The starting design was a helical minibinder of 83 residues, set against a histone-family DNA-binding protein from Deinococcus. Each structure here is a computed model of the complex, and each binding outcome is a prediction drawn from such models rather than a measurement.

Target sequence: MTEDVSSGGKLQAVQVRSHNTHMAKPTKKTTPSPAESGKMGKTALIAELSSKTGLTRQQASGVTDSLLSTVVEALQAGQTVSLPGLGTFSIKETAARTGVKPGTTEKIQIPAGKKVAFKVATGLKGTL

Starting binder: SSSGLSNDELLFLIRINFEINAMIAESMGKPIGKKIKATMEKALATGDAAEALKIAREELEKLKDEDPPMIEGLIESIDELAS

Here is the predicted structure of the unmutated complex.
Amino acid sequence: MTEDVSSGGKLQAVQVRSHNTHMAKPTKKTTPSPAESGKMGKTALIAELSSKTGLTRQQASGVTDSLLSTVVEALQAGQTVSLPGLGTFSIKETAARTGVKPGTTEKIQIPAGKKVAFKVATGLKGTL
Amino acid sequence: SSSGLSNDELLFLIRINFEINAMIAESMGKPIGKKIKATMEKALATGDAAEALKIAREELEKLKDEDPPMIEGLIESIDELAS
Repeated sequence: MTEDVSSGGKLQAVQVRSHNTHMAKPTKKTTPSPAESGKMGKTALIAELSSKTGLTRQQASGVTDSLLSTVVEALQAGQTVSLPGLGTFSIKETAARTGVKPGTTEKIQIPAGKKVAFKVATGLKGTL
Repeated sequence: SSSGLSNDELLFLIRINFEINAMIAESMGKPIGKKIKATMEKALATGDAAEALKIAREELEKLKDEDPPMIEGLIESIDELAS
């Protein structure tokens, strides 16, 4: 009854506009998301995978790590890896060329090498 | 002219691109792999994708001499995410 979460009163000046939660339930709007930036995307992915599959978080973490390793192995074997809904990875060979040393006008020889190319899935960009 | 991706989608794709490049570099014995990982952690520290893309682009330009093909490729991937 009067046990509303007073937390709403703390959101600076935006308090009133978000108060559609009349009382009984204006629970915390904050989720228990970790503050560490390095874990934000990975932790959220693991939590979502765990939720969708019924796997524990430890099992979902292991699957995620195996997925990354599998992608790397396939790329190193000369394959293109398409992750439907996300994008496509491939390794491209680069030719030897003349470049310019960063921050100077000095020319340098850049040897032939390899790069990882990534293209975002068109569907992901348009998933409004 | 944003990519239309959400903040969390961009952060995820930034991380995956950095992780794959770092893992390939390390598997080839290239010391740039550790610097790629360090750059990833720096870029993702804020939790804001626009800031992460900016930091990633700036820091990768500083590394470009050390492995121009690989670092240019990662820059292109960051630019793909920003487009």

The binder sat mainly on its first and fourth helices. On helix 1, Phe12, Leu13, Ile16, Ile20, Met23 and Ile24 covered a hydrophobic surface that included target Leu45, Leu68, Val71, Val72, Leu86 and Phe89. On helix 4, Glu72, Glu76 and Glu80 formed salt bridges with target Arg97, Lys115, Lys119 and Lys125. Near the N-terminus, binder Leu5 rested on target Leu124. Each round made one edit to the running best, initially this design, and was compared with it.

Round 1 made the edit Arg15→Met in helix 1, where the arginine only grazed target Lys42. Predicted affinity rose, and the variant became the running best. Met15 packed against target Lys42 and Leu45. Elsewhere, binder Glu19 gained a salt bridge to Lys42 and Ile16 reached target Leu68, although Phe12 lost its packing and Asp8 came close to the like charge of target Glu48. Removing a positive charge beside a lysine probably helped, as did supplying a flexible, nonpolar chain that could lie along both the lysine's stem and the leucine.

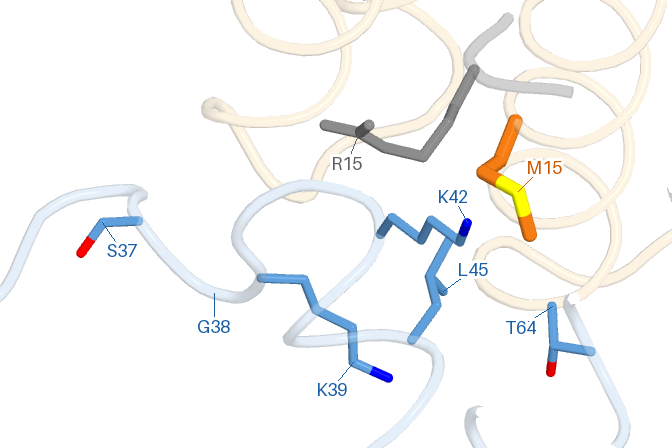
Arg15→Met near target Lys42, Leu45 and Thr64, with the old side chain in gray, the new one in orange and target residues in blue. Here and below, any dashes link polar atoms that lie close in one sampled model; a bond that most other predictions lack is treated as absent in the text.

Round 2 tried Ser3→Thr in the N-terminal loop, where the serine brushed target Leu124. Predicted affinity was about the same, so the edit was dropped. Threonine came within reach of target Leu124, Lys125 and Leu128 but touched each only lightly, and its extra methyl group seemed to bury little.

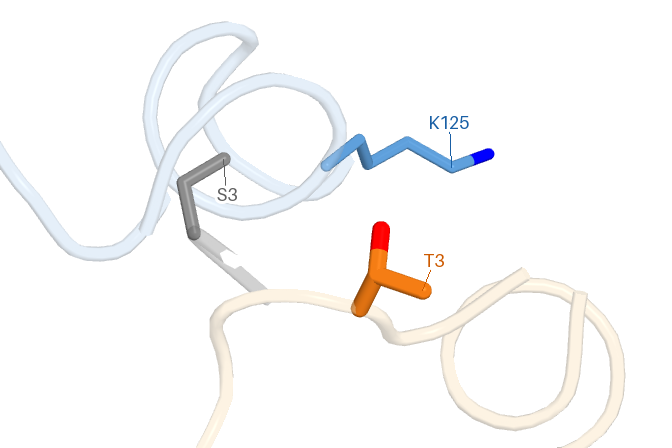
Ser3→Thr near target Lys125, with the old binder superimposed on the new pose.

In round 3, Asp8→Asn replaced the helix 1 aspartate that lay near the negative charge of target Glu48. The edit was not expected to change affinity appreciably and was set aside. Asparagine removed the like-charge pairing and made only faint contact with target Leu45 and Glu48, suggesting that the repulsion had cost little.

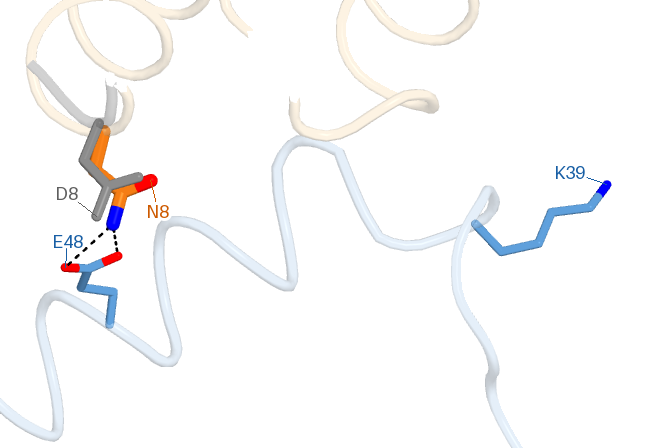
Asp8→Asn with target Lys39 and Glu48.

Round 4 tested Ile16→Leu, at a helix 1 position packed against target Leu68 and Phe89. Predicted affinity held steady, and isoleucine stayed. Leucine met the same two residues, so this spot apparently needed hydrophobic bulk without being particular about where the chain branched.

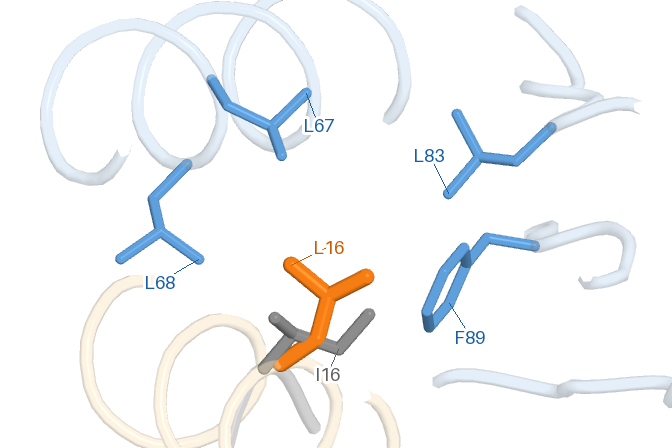
Ile16→Leu among target Leu67, Leu68, Leu83 and Phe89.

One helical turn along, round 5 made Ile20→Val. The isoleucine sat against target Val71, Val72 and Phe89. The variant was predicted to bind about as tightly and was not kept. The shorter side chain held on to both target valines but no longer reached Phe89. That loss may have been tolerable because neighboring binder residues also covered the ring.

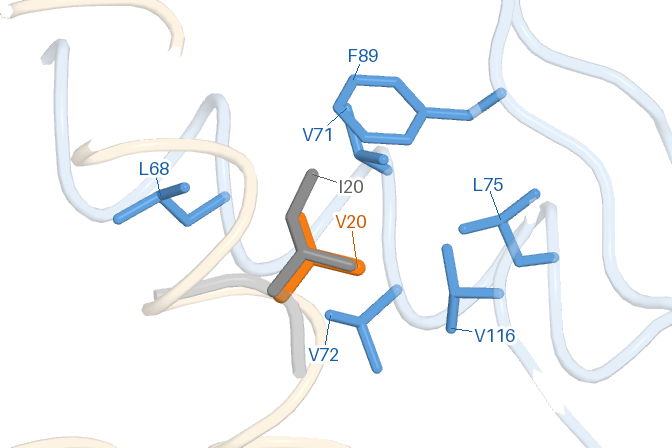
Ile20→Val among target Leu68, Val71, Val72 and Phe89.

Round 6 reversed a charge on helix 4 with Glu80→Arg. The glutamate packed along target Phe118, Lys119 and Val120 and hydrogen-bonded to the backbone of Val120. Predicted affinity fell sharply, and the edit was rejected. Arginine made a hydrogen bond to the backbone of Phe118 instead, and the packing was gone. A carboxylate can accept a hydrogen bond from a backbone amide, whereas arginine's side chain is a donor. Losing that anchor, while bringing a positive charge toward target Lys119 and Lys125, was the likely cause.

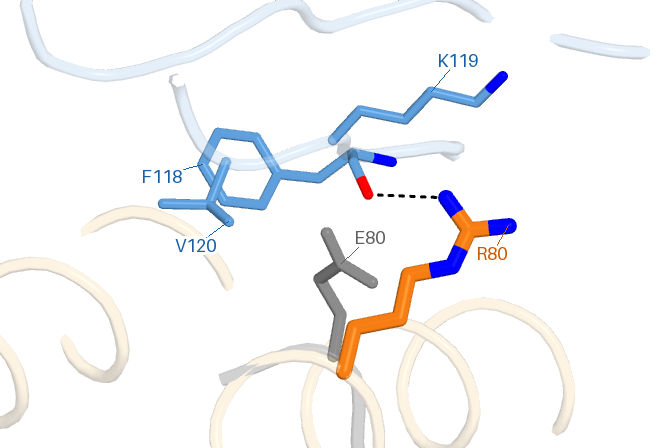
Glu80→Arg beside target Phe118, Lys119 and Val120.

Round 7 introduced Leu11→Arg in helix 1, where the leucine lay against target Leu45. Predicted affinity was essentially unchanged, and the running best stood. Arginine kept the Leu45 contact and added a hydrogen bond to the backbone of target Met40, while binder Phe12 regained its packing on Leu45. The new bond may only have repaid the cost of drawing a charged group partly out of water.

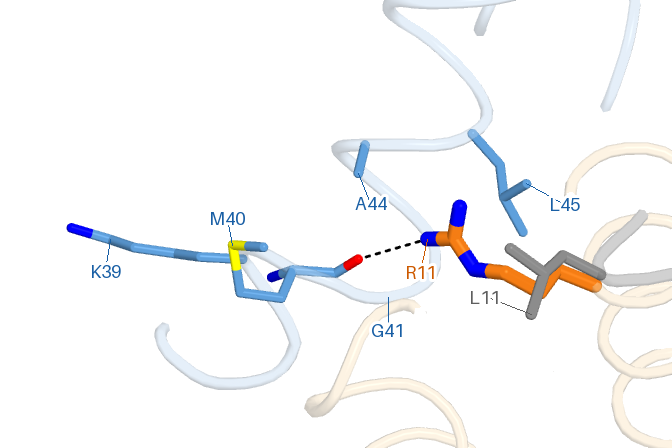
Leu11→Arg near target Lys39, Met40 and Leu45.

The edit in round 8 was Leu81→Tyr, replacing a helix 4 leucine that rested on target Phe118. It was predicted neither to strengthen nor to weaken binding noticeably, and was left out. Tyrosine touched both Phe118 and Val120 of the target, and binder Phe12 and Leu13 picked up contacts with target Leu86 and Phe118, respectively. There was evidently room for a ring, but the contacts did not explain why the added packing brought no benefit.

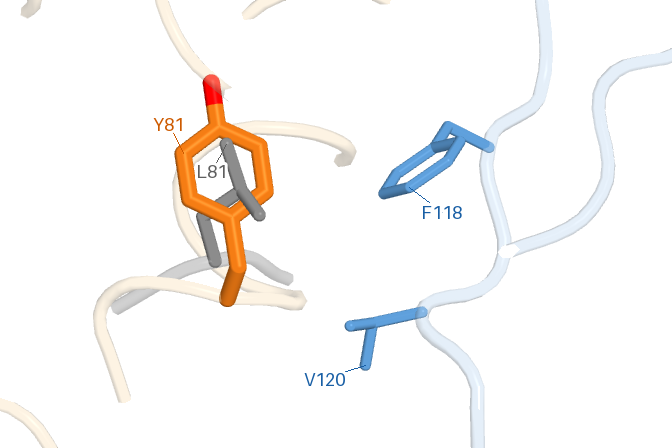
Leu81→Tyr against target Phe118 and Val120.

Round 9 added a hydroxyl group in helix 1 through Phe12→Tyr. In the running best, the phenylalanine had only a glancing contact with target Leu45. Predicted affinity remained level, so the edit was not adopted. Tyrosine packed against target Leu45 and Leu49 and hydrogen-bonded to their backbone. Backbone groups in a helix usually have partners already, which could be why another bond was worth little.

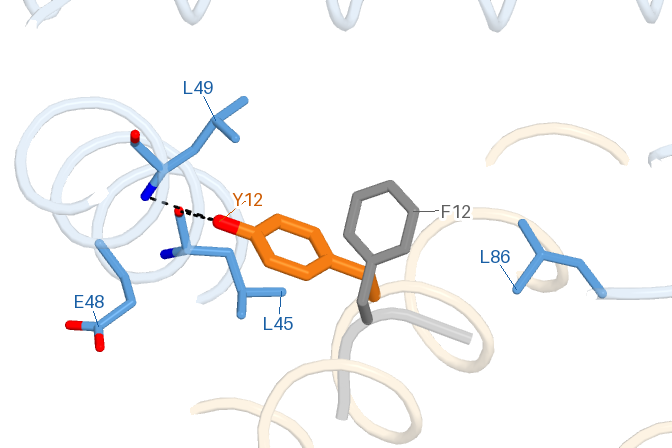
Phe12→Tyr near target Leu45, Glu48, Leu49 and Leu86.

Round 10 moved to helix 2 with Glu41→Asp. The glutamate skimmed target Gly41 and Lys42. The variant was expected to have much the same affinity and was discarded. The shorter aspartate made no lasting contact with the target, consistent with a peripheral position that had contributed little to begin with.

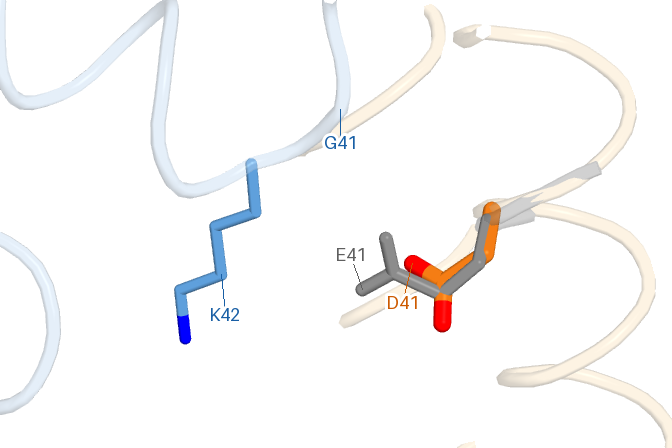
Glu41→Asp near target Gly41 and Lys42.

Round 11 returned to the aspartate beside target Glu48, this time with Asp8→Arg. Predicted affinity showed no clear shift, and aspartate was retained. Arginine packed against Glu48 and formed a salt bridge with it, while binder Glu80 lost its contact with target Phe118. Negative, neutral and positive side chains had now fared alike at this position, perhaps because water screened the charges there.

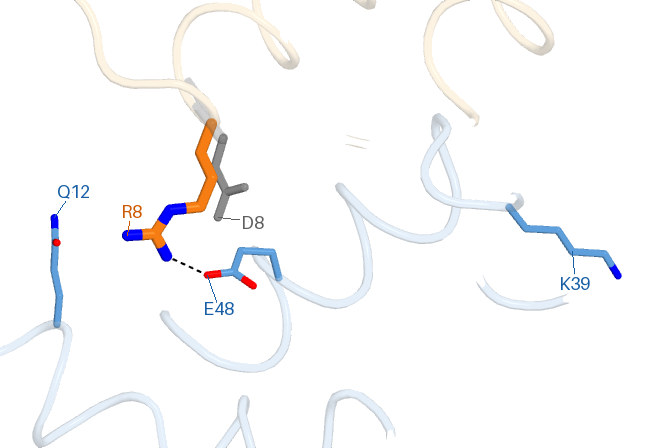
Asp8→Arg with target Gln12, Lys39 and Glu48.

In round 12, Ser77→Tyr altered a helix 4 serine that lay in light contact with target Val116, Ala117 and Phe118. The variant was predicted to bind far more weakly and was rejected. Tyrosine packed on Phe118, but binder Glu80 lost its packing against target Phe118 and Lys119, and Met15 came away from target Leu45. The ring was plausibly too large for the space between helix 4 and the target strand, and disturbed how the whole binder sat.

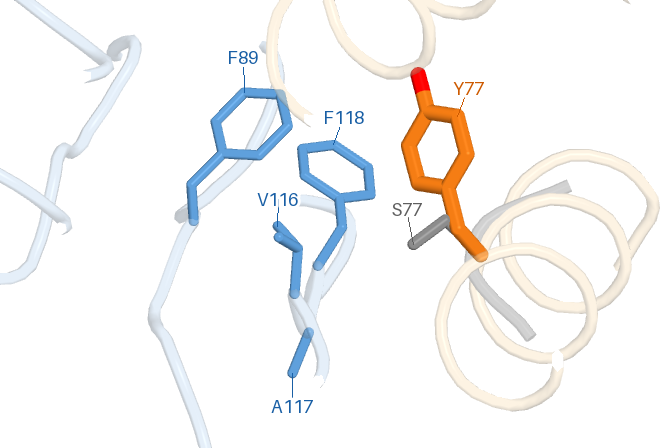
Ser77→Tyr beside target Phe89, Val116, Ala117 and Phe118.

Round 13 shortened a helix 1 side chain with Ile24→Val, where the isoleucine leaned on target Val72. Predicted affinity barely moved, and the edit was not carried forward. Despite its smaller size, valine contacted target Ile91 and Val116 as well as Val72. Either branched hydrophobic residue seemed to fill this part of the surface adequately.

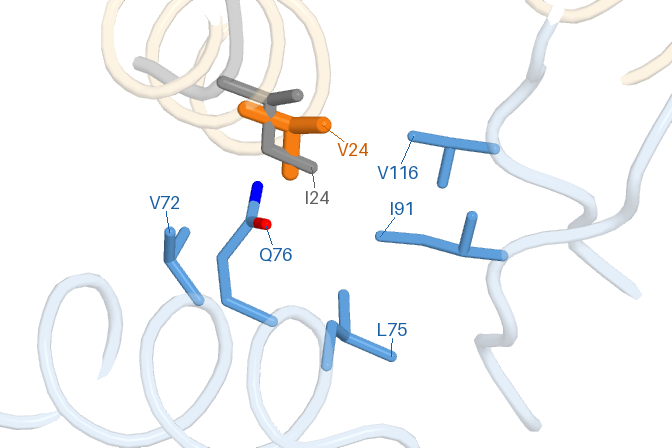
Ile24→Val among target Val72, Leu75, Ile91 and Val116.

Round 14 tried Ser77→Ile, again replacing the serine that skirted target Val116, Ala117 and Phe118. Predicted affinity matched that of the running best, which stayed in place. Isoleucine packed against Phe118, and binder Phe12 and Leu13 gained hydrophobic contacts. Binder Glu80 lost the same packing it had lost with tyrosine, so that loss alone could not account for round 12. The greater bulk of the aromatic ring remained the likelier explanation.

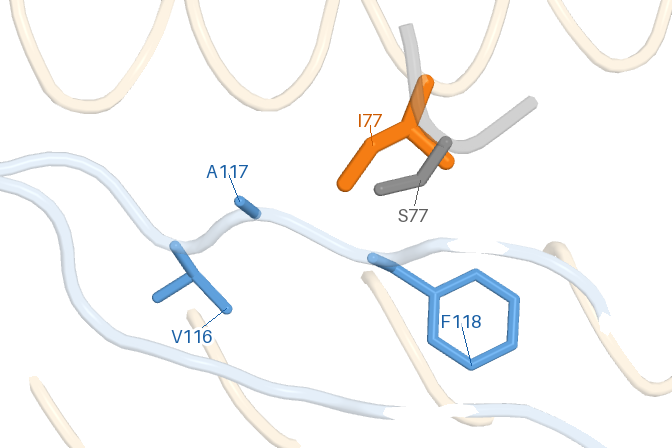
Ser77→Ile beside target Val116, Ala117 and Phe118.

Round 15 placed a negative charge in the N-terminal loop with Ser3→Asp, at the serine just touching target Leu124. This was expected to leave affinity much as it was, and the edit was dropped. Aspartate grazed target Leu124 and Lys125 without forming a salt bridge. A charge on a mobile terminus may have been held too loosely to profit from the nearby lysine.

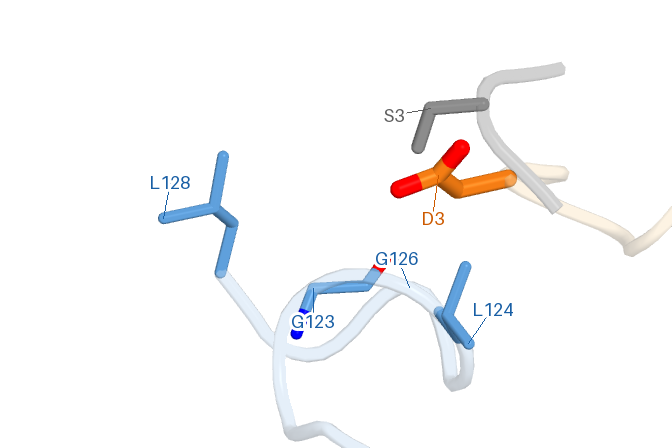
Ser3→Asp near target Gly123, Leu124, Gly126 and Leu128.

Round 16 tested Ser77→Ala, removing the hydroxyl from the serine at the edge of target Val116, Ala117 and Phe118. Predicted affinity was neither clearly higher nor clearly lower, and serine stayed. Alanine packed against Phe118. The hydroxyl thus appeared dispensable, and the three edits at this position pointed to a size limit, with small or aliphatic side chains fitting where tyrosine did not.

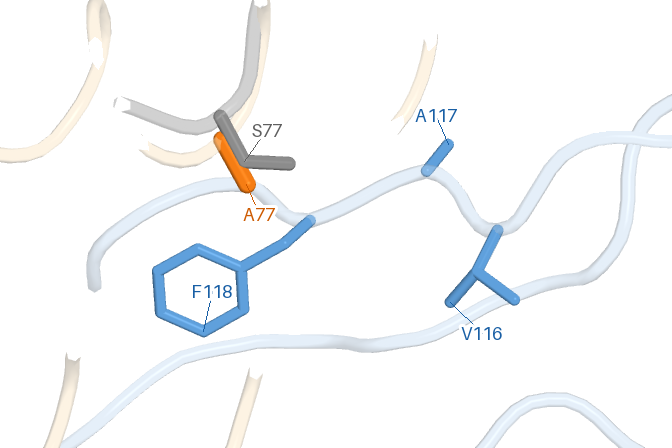
Ser77→Ala beside target Val116, Ala117 and Phe118.

Round 17 made Ser2→Leu in the N-terminal loop, where the serine had no stable contact with the target. The edit was predicted to strengthen binding, and it joined Met15 in the running best. Leucine packed against target Val120 and Leu124, a nonpolar patch next to the contacts of binder Leu5 and Glu80. It probably helped by shielding that patch from water and tethering a loose end of the binder.

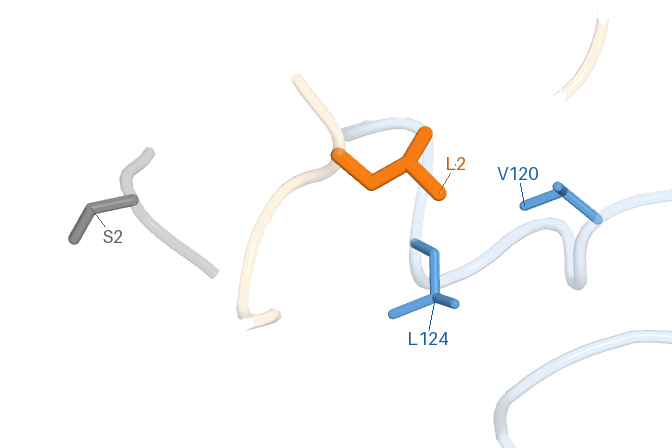
Ser2→Leu against target Val120 and Leu124, with the old binder superimposed on the new pose.

Round 18 tried Ser3→Ala. With Leu2 in place, the serine's backbone now formed a hydrogen bond with the backbone of target Leu124. Predicted affinity stayed about where it was, and the edit was not kept. Alanine preserved the bond, as would be expected of a main-chain interaction. Together with the threonine and aspartate results, this suggested that the side chain here mattered little.

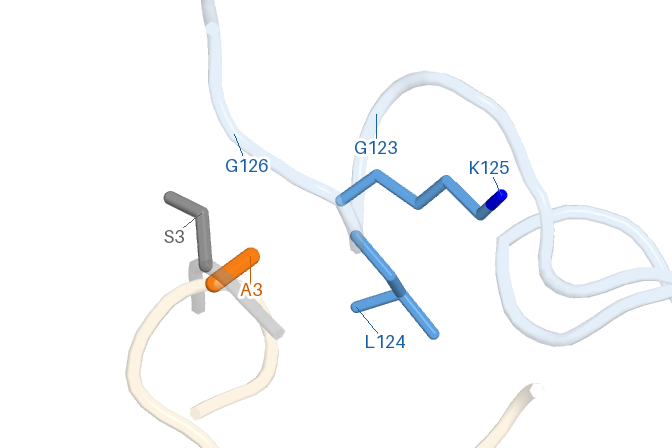
Ser3→Ala near target Gly123, Leu124, Lys125 and Gly126.

In round 19, Met70→Phe replaced a helix 4 methionine that made slight contact with target Lys114. The variant was predicted to bind about equally well and was set aside. Phenylalanine packed on target Val116, and binder Ile24 gained contacts with target Leu75 and Val116, but the binder's Met40 lost its hold on target Lys42. The gains and the loss may have offset each other.

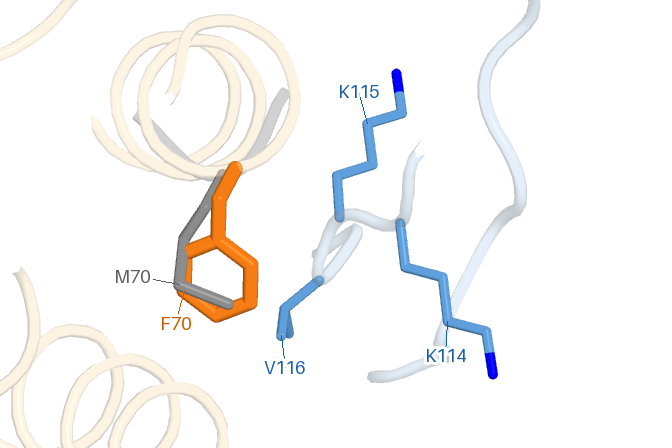
Met70→Phe near target Lys114, Lys115 and Val116.

The best design overall was the one from round 17, carrying Arg15→Met and Ser2→Leu. It was predicted to bind far more tightly than the starting design, and its interface was modeled with confidence.

Final binder: SLSGLSNDELLFLIMINFEINAMIAESMGKPIGKKIKATMEKALATGDAAEALKIAREELEKLKDEDPPMIEGLIESIDELAS

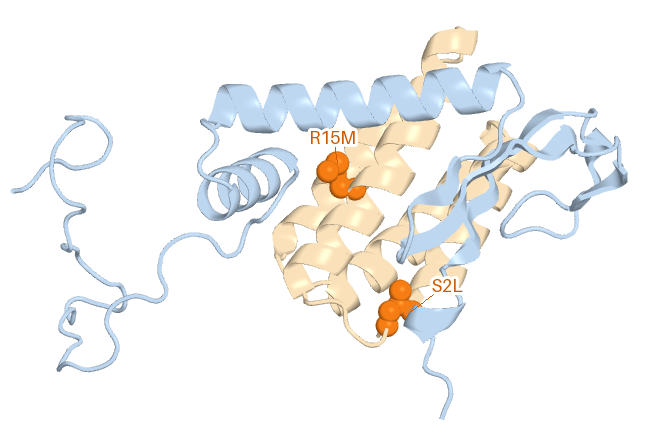
The whole final complex, with the target in pale blue, the binder in pale orange and the side chains that differ from the start as orange spheres.

Against this target, the predictions favored a hydrophobic face on helix 1, with binder positions 16, 20, 23 and 24 covering target Leu68, Val71, Val72, Phe89 and Ile91. Similar aliphatic residues were interchangeable at 16, 20 and 24. The gains came from nonpolar side chains at positions that had made little or no contact: methionine at 15, against target Lys42 and Leu45, and leucine at 2, against target Val120 and Leu124.

On helix 4, the models favored glutamate at 80, where it bound the backbone of target Val120 and paired with Lys119 and Lys125. Binder Glu19, Glu72 and Glu76 also met positive target residues, though they were never edited. Position 77 suited a small or aliphatic side chain. The residues to avoid were arginine at 80, tyrosine at 77 and, less strongly, the original arginine at 15. Extra hydrogen bonds or salt bridges from positions 8, 11 and 12, and aromatic rings at 70 and 81, added contacts without raising predicted affinity.